The nanobody studied here covers a patch of helix and neighbouring loops on an MJ0042 family finger-like domain-containing protein from Variovorax. Nonpolar side chains lie alongside polar and charged ones on this surface.

Target sequence: MALEKMLEVLRERLDVEKARDSQKAVWQAFWNEAQKESGKPIPCPFCFVHTNQVNRIIPLPNEGKVARGRCEVCRNEYRWPDADA

Starting nanobody: EVQLVESGGGLVEAGGSLRLSCVASGLDFSRADMAWFRQVPGQEREFVSHIYSIANYTYYADSVKGRFTISRDNAKNAMYLQMNELKPDDTAVYYCAAQREPGYGPPRPENYDFWGQGTQVTVSS

The predicted pose of the binder on its target:
């Protein structure tokens, strides 16, 4: 589903940015809480790794079947498949 | 009704230590994000430290990193700031702040919903 693809893309970005295992675990805890509670932030992987800040990824309008989100601070954009019609 | 009450401020010589406490009531403390700010008269409130409810993850202003330690005790509805190697520049009123809505907190004071009255810390040279 779209959320599984979003998670995959964001976790890949953590790897690209060379996150330590401890950073990945904390990031994952924020992701897990965001699935349980509306309004909890999904942290931008770039900001999280490089500044230790929890900066929210803001959803953007889809481009066709591609979902998008952008960090409100560093403005990095993340994209993942969203097959929901 | 949410109340935040700071304590532990005082006068201390440079190089000394203080431990500030903030006791919260009227909110689900275990789910709240908490922070310390400080203010010198005539200046804007300055971010000091933040502790998230998630993973007890901590974040510090560069000026205090390595000298200050934020912590929380959810059983006591309390947050603490251990302040070591104090400098005259640390002189300020220290405020406890809380954020009920999950979100972004630091470094912006406007992201915090509730504030205490403050406790004075004075560091003499």
């Amino acid at each position: 589903m779209a959320l599984e693809k979003m998670l995959e893309v964001l976790r890949e970005r953590l790897d690209v940015e060379k996150a330590r295992d401890s950073q990945k675990a904390v990031w994952q805890a924020f992701w897990n809480e965001a699935q349980k509670e509306s309004g909890k932030p999904i942290p931008c992987p770039f900001c999280f790794v490089h500044t230790n800040q929890v900066n929210r990824i803001i959803p953007l309008p889809n481009e066709g079947k591609v979902a998008r989100g952008r960090c409100e601070v560093c403005r990095n954009e993340y994209r993942w498949p969203d097959a929901d019609a | 009704e949410v109340q935040l009450v700071e304590s532990g401020g005082g006068l201390v010589e440079a190089g000394g230590s203080l431990r500030l406490s903030c006791v919260a009531s009227g909110l689900d403390f275990s789910r709240a994000d908490m922070a310390w700010f400080r203010q010198v008269p005539g200046q804007e409130r300055e971010f000091v430290s933040h502790i998230y409810s998630i993973a007890n993850y901590t974040y510090y202003a560069d000026s205090v990193k390595g000298r200050f330690t934020i912590s929380r005790d959810n059983a006591k509805n309390a947050m603490y700031l251990q302040m070591n190697e104090l400098k005259p520049d640390d002189t300020a009123v220290y405020y406890c702040a809380a954020q009920r809505e999950p979100g972004y907190g630091p470094p912006r004071p406007e992201n915090y919903d509730f504030w205490g009255q403050g406790t004075q810390v004075t560091v003499s040279s």

Residues are numbered sequentially along each chain, without an antibody numbering scheme. All structures are computed, and each outcome reflects how a structure prediction model scores the interface, not a measurement.

At the start, the binder's CDR2 lays Tyr52, Ile54, Tyr57 and Tyr59 across the target's helical Val26, Ala29, Phe30 and Glu33 and the loop from Asn52 to Val54. In CDR3, Pro102 meets target Lys40, and Tyr104 meets Pro41, Val54 and Arg56. Arg31 of CDR1 forms a salt bridge with target Glu37. Each mutant is compared with the baseline, the best design so far.

## Mutant 1: position 57

Changing tyrosine 57 to isoleucine greatly reduces predicted binding. In the baseline, this CDR2 tyrosine rests against target Val26, Phe30, Phe48, Asn52 and Val54 and hydrogen bonds to the Asn52 backbone. The mutant cannot be placed reliably on the target. Isoleucine suits greasy neighbours, but it lacks both a flat ring and a polar group, and either may matter here.

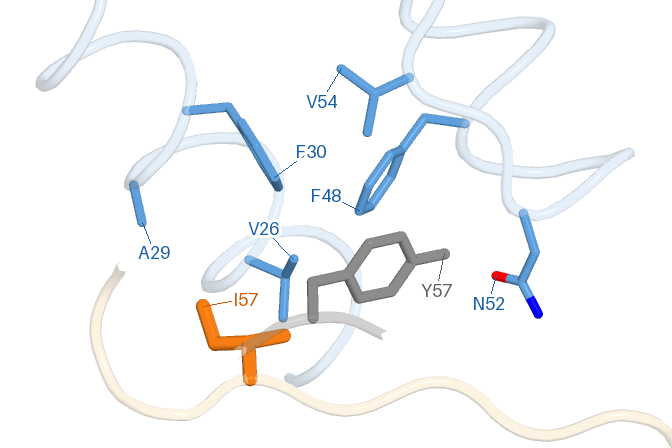
Tyrosine 57 to isoleucine near target Val26, Phe30, Phe48 and Asn52, with the old side chain gray, the new one orange and the target's residues blue. These views use one predicted model apiece and draw its polar contacts as dashes; a bond that most other predictions lack is treated as absent in the text.

## Mutant 2: positions 55 and 57

With alanine 55 to proline and tyrosine 57 to lysine, the nanobody ranks far worse, and its position on the target becomes uncertain. Baseline Ala55 only grazes target Val26. Proline could constrain the CDR2 turn, while lysine would bring a charge among largely nonpolar residues. The two effects cannot be separated.

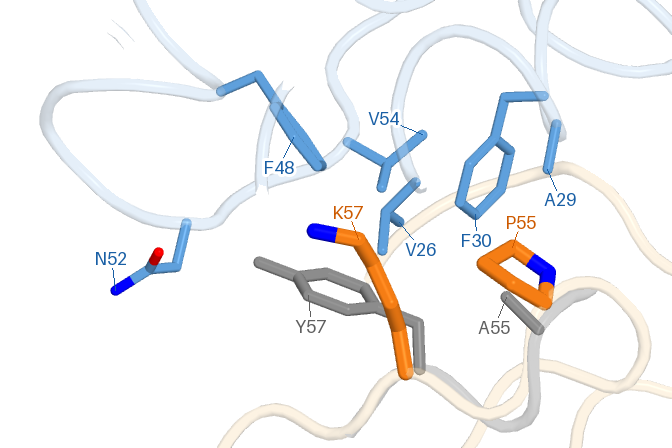
Alanine 55 to proline and tyrosine 57 to lysine, overlaid on the baseline pose near target Val26, Phe30 and Phe48.

## Mutant 3: positions 28, 52 and 57

Together, aspartate 28 to threonine, tyrosine 52 to tryptophan and tyrosine 57 to histidine improve predicted binding. Position 28, in CDR1, has no lasting contact before or after. Trp52 covers target Phe30 and Val54 as tyrosine did, but with a broader ring. His57 gives up Val54 while keeping Val26, Phe30, Phe48, Asn52 and the hydrogen bond to the Asn52 backbone. The binder's Ala55 also settles against Val26.

Histidine, like tyrosine, is both flat and polar, which may explain why it fits. No single edit can take the credit, and all three enter the baseline.

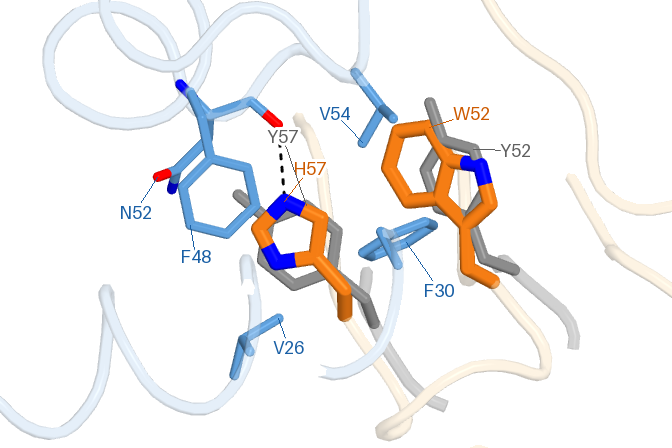
Tyrosine 52 to tryptophan and tyrosine 57 to histidine beside target Val26, Phe30, Phe48, Asn52 and Val54.

## Mutant 4: position 104

The edit tyrosine 104 to arginine is expected to give a much weaker binder. The baseline's CDR3 ring lies against target Phe30, Pro41, Val54 and Arg56, whereas the mutant has no dependable binding geometry. A flexible, positive side chain probably packs less well there and may be repelled by Arg56.

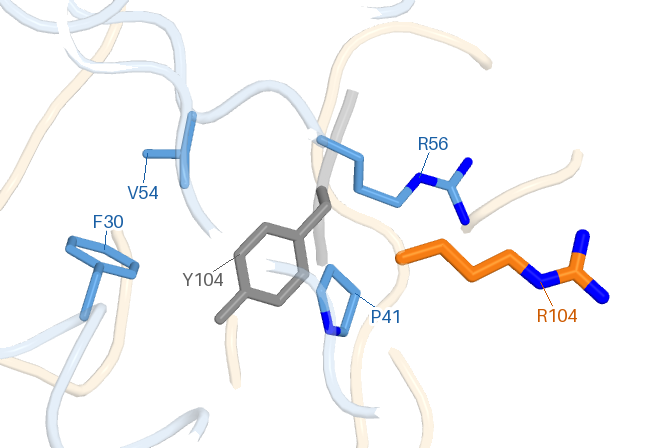
Tyrosine 104 to arginine, overlaid on the baseline pose with target Phe30, Pro41, Val54 and Arg56.

## Mutant 5: positions 58 and 105

Pairing threonine 58 to serine with glycine 105 to lysine is far inferior by the score, and no trustworthy complex emerges. Baseline Thr58 only brushes target Asn52, but Gly105 forms a main-chain hydrogen bond with the backbone of target Val54. Such a close approach may need glycine's small size and flexibility, although the serine could also contribute.

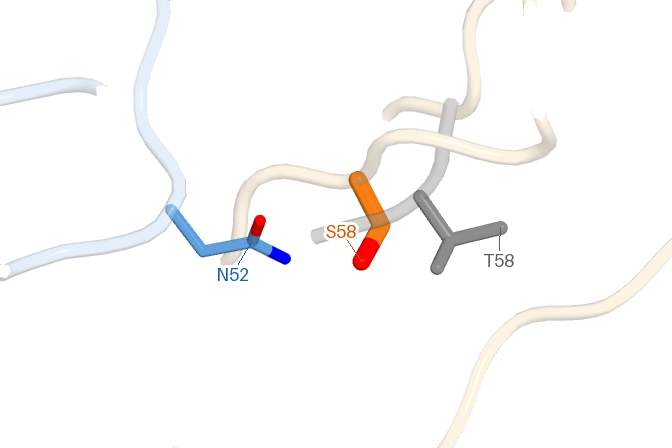
Threonine 58 to serine beside target Asn52.

## Mutant 6: positions 57, 58 and 59

Predicted binding falls sharply with histidine 57 to phenylalanine, threonine 58 to serine and tyrosine 59 to glutamine. Phe57 keeps histidine's packing partners, but its ring cannot hydrogen bond to the backbone of target Asn52. Ser58 skims Asn52 as threonine did. Tyr59 lay against target Asn52 and Gln53 and hydrogen bonded to Gln53, while Gln59 hardly reaches either.

In CDR3, Tyr104 also loses target Phe30, and Pro106 loses Val73. A looser hold on the Asn52 loop may unsettle the wider interface, though no one edit is isolated.

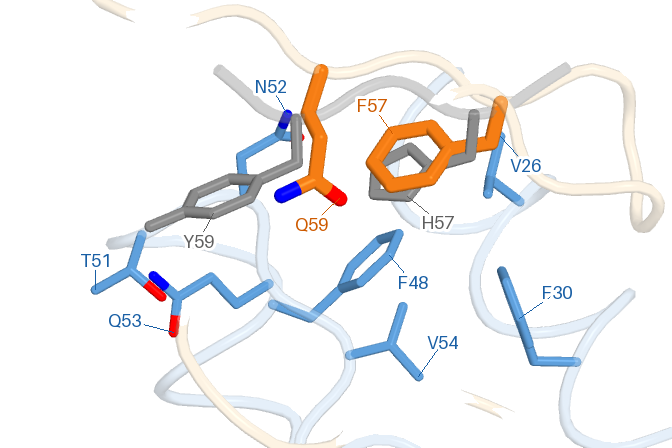
Histidine 57 to phenylalanine and tyrosine 59 to glutamine near target Phe30, Phe48, Asn52 and Gln53.

## Mutant 7: position 59

On its own, tyrosine 59 to methionine ranks much worse. The baseline's packing against target Asn52 and Gln53, and its hydrogen bond to Gln53, give way to an uncertain placement. Neither methionine nor glutamine has a rigid ring tipped with a hydroxyl, which suggests that this polar loop favors the combination.

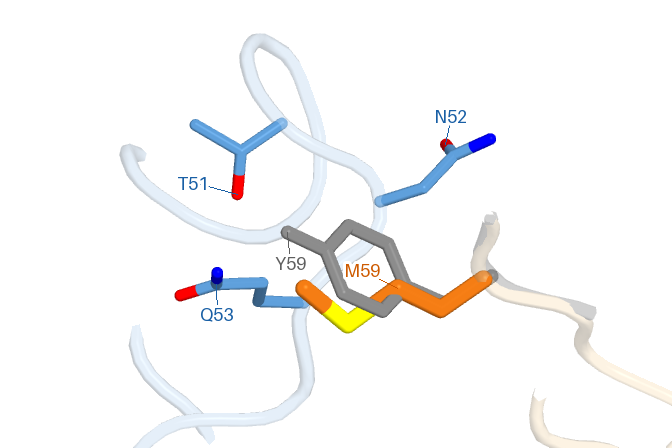
Tyrosine 59 to methionine, overlaid on the baseline pose with target Thr51, Asn52 and Gln53.

## Mutant 8: position 104

Changing tyrosine 104 to histidine strongly reduces predicted binding and leaves the complex poorly defined. The smaller, more polar ring may be unable to span target Phe30, Pro41, Val54 and Arg56 as tyrosine does. A substitution accepted at position 57 does not automatically transfer to another site.

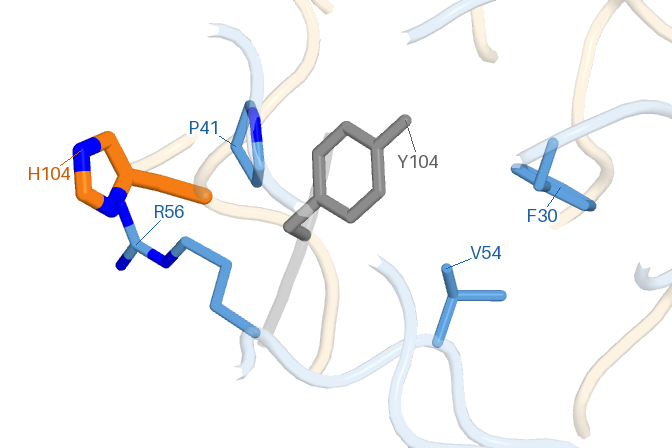
Tyrosine 104 to histidine, overlaid on the baseline pose with target Phe30, Pro41, Val54 and Arg56.

## Mutant 9: positions 55, 104 and 106

The mutant carrying alanine 55 to arginine, tyrosine 104 to phenylalanine and proline 106 to arginine is expected to be a far weaker binder. It finds no reliable position. Baseline Ala55 and Pro106 rest on target Val26 and Val73, respectively, and long, charged arginines seem poor matches for those valines. Phe104 keeps a ring but drops the hydroxyl, at a cost that cannot be read from this combination.

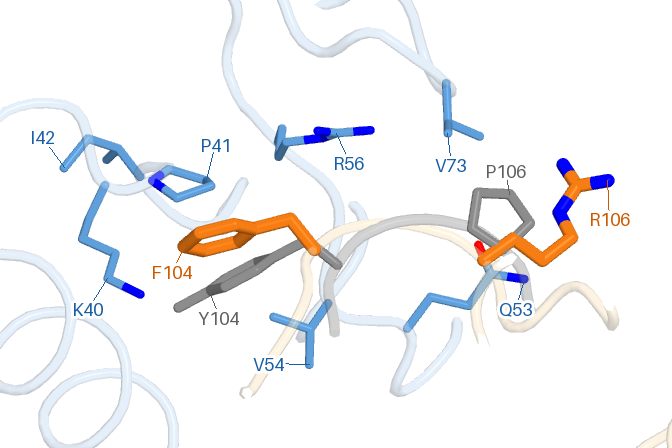
Tyrosine 104 to phenylalanine and proline 106 to arginine, overlaid on the baseline pose near target Pro41, Val54, Arg56 and Val73.

## Mutant 10: positions 101, 104 and 105

Combining glutamate 101 to phenylalanine, tyrosine 104 to phenylalanine and glycine 105 to glutamate ranks far worse, with no convincing complex. In the baseline, Glu101 has only a glancing contact with target Lys40. Losing the Tyr104 hydroxyl may matter, as may adding a side chain where Gly105 meets the backbone of target Val54, but the cause remains open.

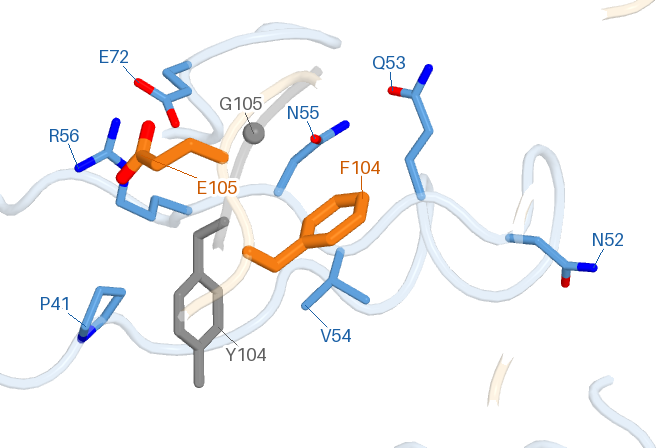
Tyrosine 104 to phenylalanine and glycine 105 to glutamate, overlaid on the baseline pose near target Pro41, Gln53, Val54 and Arg56.

## Mutant 11: position 53

The single edit serine 53 to phenylalanine is superior by the score. Serine makes no persistent contact, whereas the new CDR2 ring packs against Glu33 on the target helix. Glutamate has nonpolar carbons beneath its charged tip, and covering them plausibly extends the interface. The gain comes even though the binder's Arg31 now sits near the like charge of target Lys36. Phe53 joins the baseline.

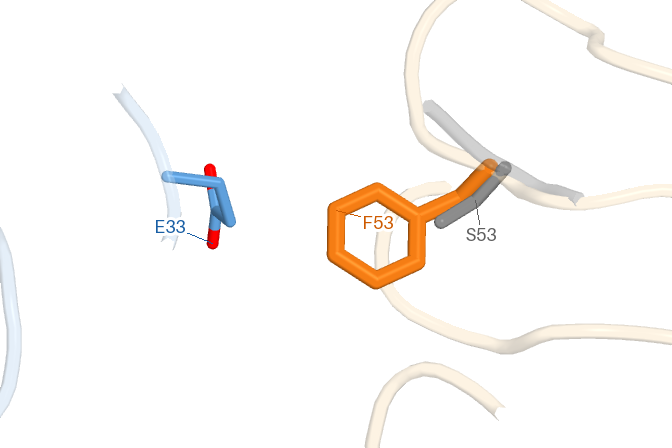
Serine 53 to phenylalanine beside target Glu33.

## Mutant 12: position 104

With tyrosine 104 to glutamate, predicted binding is greatly reduced. In this baseline, the ring lies against target Pro41, Val54 and Arg56. Glutamate could in principle pair with Arg56, yet the mutant has no settled placement. With both charges now tried, the site appears to depend more on a large ring than on charge pairing.

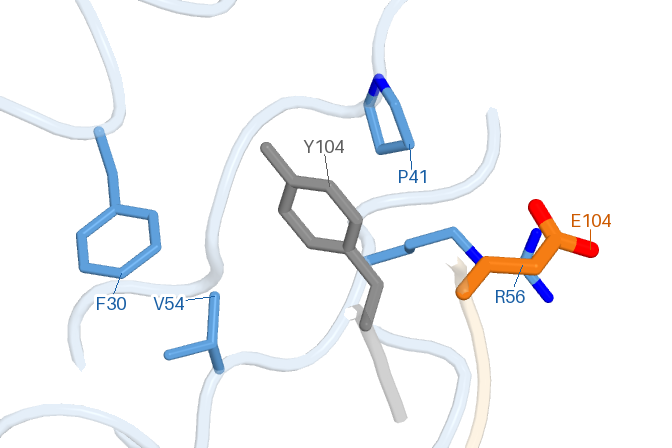
Tyrosine 104 to glutamate, overlaid on the baseline pose with target Phe30, Pro41, Val54 and Arg56.

## Mutant 13: positions 101 and 103

Making glutamate 101 to threonine alongside glycine 103 to valine is expected to give a stronger binder. Baseline Glu101 forms a salt bridge with target Lys40 but also lies near the negative Glu37. Neutral threonine gives up both the attraction and the repulsion, and only grazes Glu37. Gly103 brushed target Val54, while Val103 has no regular contact.

The new contacts belong to the binder's Tyr104, which gains packing against target Ala34 and a hydrogen bond to the Phe30 backbone. Relief of repulsion or a stiffer CDR3 may seat this ring better. Their shares are unknown, and both edits are carried forward.

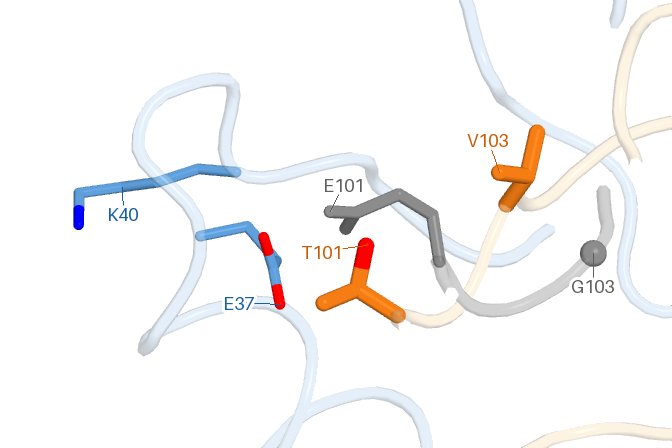
Glutamate 101 to threonine and glycine 103 to valine, with target Glu37 and Lys40.

## Mutant 14: position 57

Changing histidine 57 to leucine is far inferior by the score and yields no reliable complex. Leucine is chemically suited to target Val26, Phe30 and Phe48, but cannot supply histidine's hydrogen bond to the Asn52 backbone. Tyrosine and histidine are the only residues tried here that combine a ring with a hydrogen-bonding group, so the site probably favors both features.

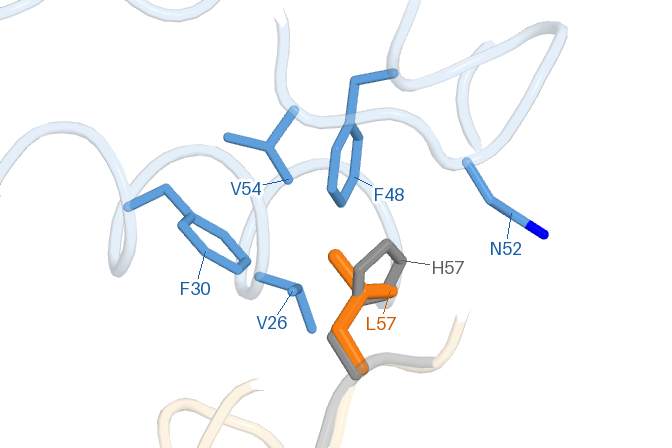
Histidine 57 to leucine, overlaid on the baseline pose near target Val26, Phe30, Phe48 and Asn52.

## Mutant 15: position 54

The edit isoleucine 54 to proline ranks much worse, leaving the nanobody's placement in doubt. Baseline Ile54 lies along the target helix, against Ala29, Phe30 and Glu33. Proline has less reach and removes a backbone NH, so it may both lose that packing and distort CDR2.

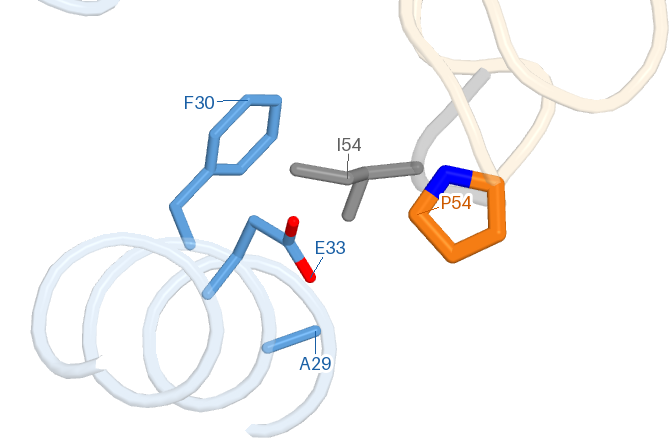
Isoleucine 54 to proline, overlaid on the baseline pose with target Ala29, Phe30 and Glu33.

## Mutant 16: positions 104 and 106

Tyrosine 104 to glutamate together with proline 106 to asparagine sharply reduces predicted binding, and the complex is poorly defined. Baseline Tyr104 now contacts target Phe30, Ala34, Pro41, Pro43, Val54 and Arg56, while Pro106 rests on Val73. Glutamate alone was already very costly in an earlier baseline, so it could account for the result without any effect from asparagine.

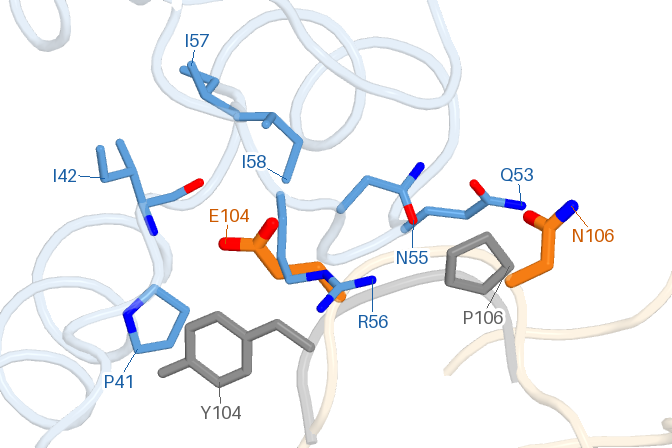
Tyrosine 104 to glutamate and proline 106 to asparagine, overlaid on the baseline pose near target Pro41, Gln53, Asn55 and Arg56.

## Mutant 17: positions 55, 59 and 105

With alanine 55 to proline, tyrosine 59 to arginine and glycine 105 to serine, the nanobody is expected to be a much weaker binder. No dependable placement is found. The edits touch the baseline's contacts with target Val26, with Asn52 and Gln53, and with the Val54 backbone, respectively. Losing the Tyr59 ring is a plausible cause, given the methionine result, but the other edits may contribute.

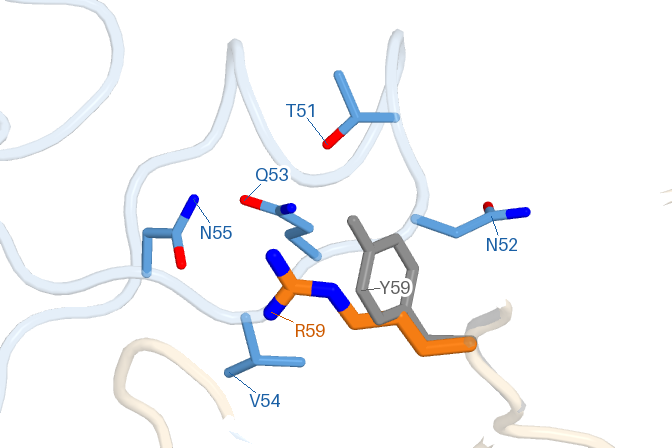
Tyrosine 59 to arginine, overlaid on the baseline pose near target Asn52, Gln53 and Val54.

## The resulting design

Mutant 13 is the best overall. It ranks far better than the start and has a confidently predicted interface. Its accumulated edits place Thr28, Trp52, Phe53, His57, Thr101 and Val103 in the binder.

Final nanobody: EVQLVESGGGLVEAGGSLRLSCVASGLTFSRADMAWFRQVPGQEREFVSHIWFIANHTYYADSVKGRFTISRDNAKNAMYLQMNELKPDDTAVYYCAAQRTPVYGPPRPENYDFWGQGTQVTVSS

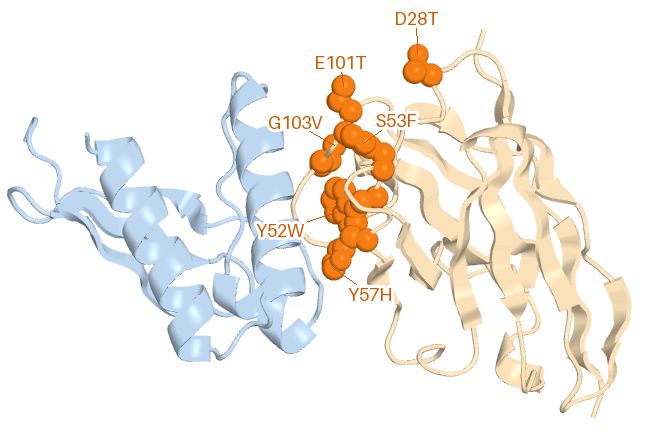
The whole final complex, with the target pale blue, the binder pale orange and the side chains that differ from the start as orange spheres.

The predictions favor a binder whose CDR2 covers the target helix with large nonpolar side chains: Trp52 on Phe30 and Val54, Phe53 on Glu33, and Ile54 on Ala29, Phe30 and Glu33. They also favor rings that can hydrogen bond. Histidine or tyrosine at binder position 57 reaches the target's Asn52 backbone, and Tyr59 engages Gln53. In CDR3, Tyr104 packs between the helix and loops, hydrogen bonding to the Phe30 backbone and, through its own main chain, to Arg56.

On weaker evidence, since they changed only in combinations, the predictions favor keeping the binder's compact Ala55, Gly105 and Pro106, and using threonine at 101 with valine at 103. Binder Arg31 ends up in a salt bridge with target Glu33, but no edit tests it. The changes to avoid are aliphatic replacements at 57 or 59, proline at 54, and a charge or a smaller ring at 104.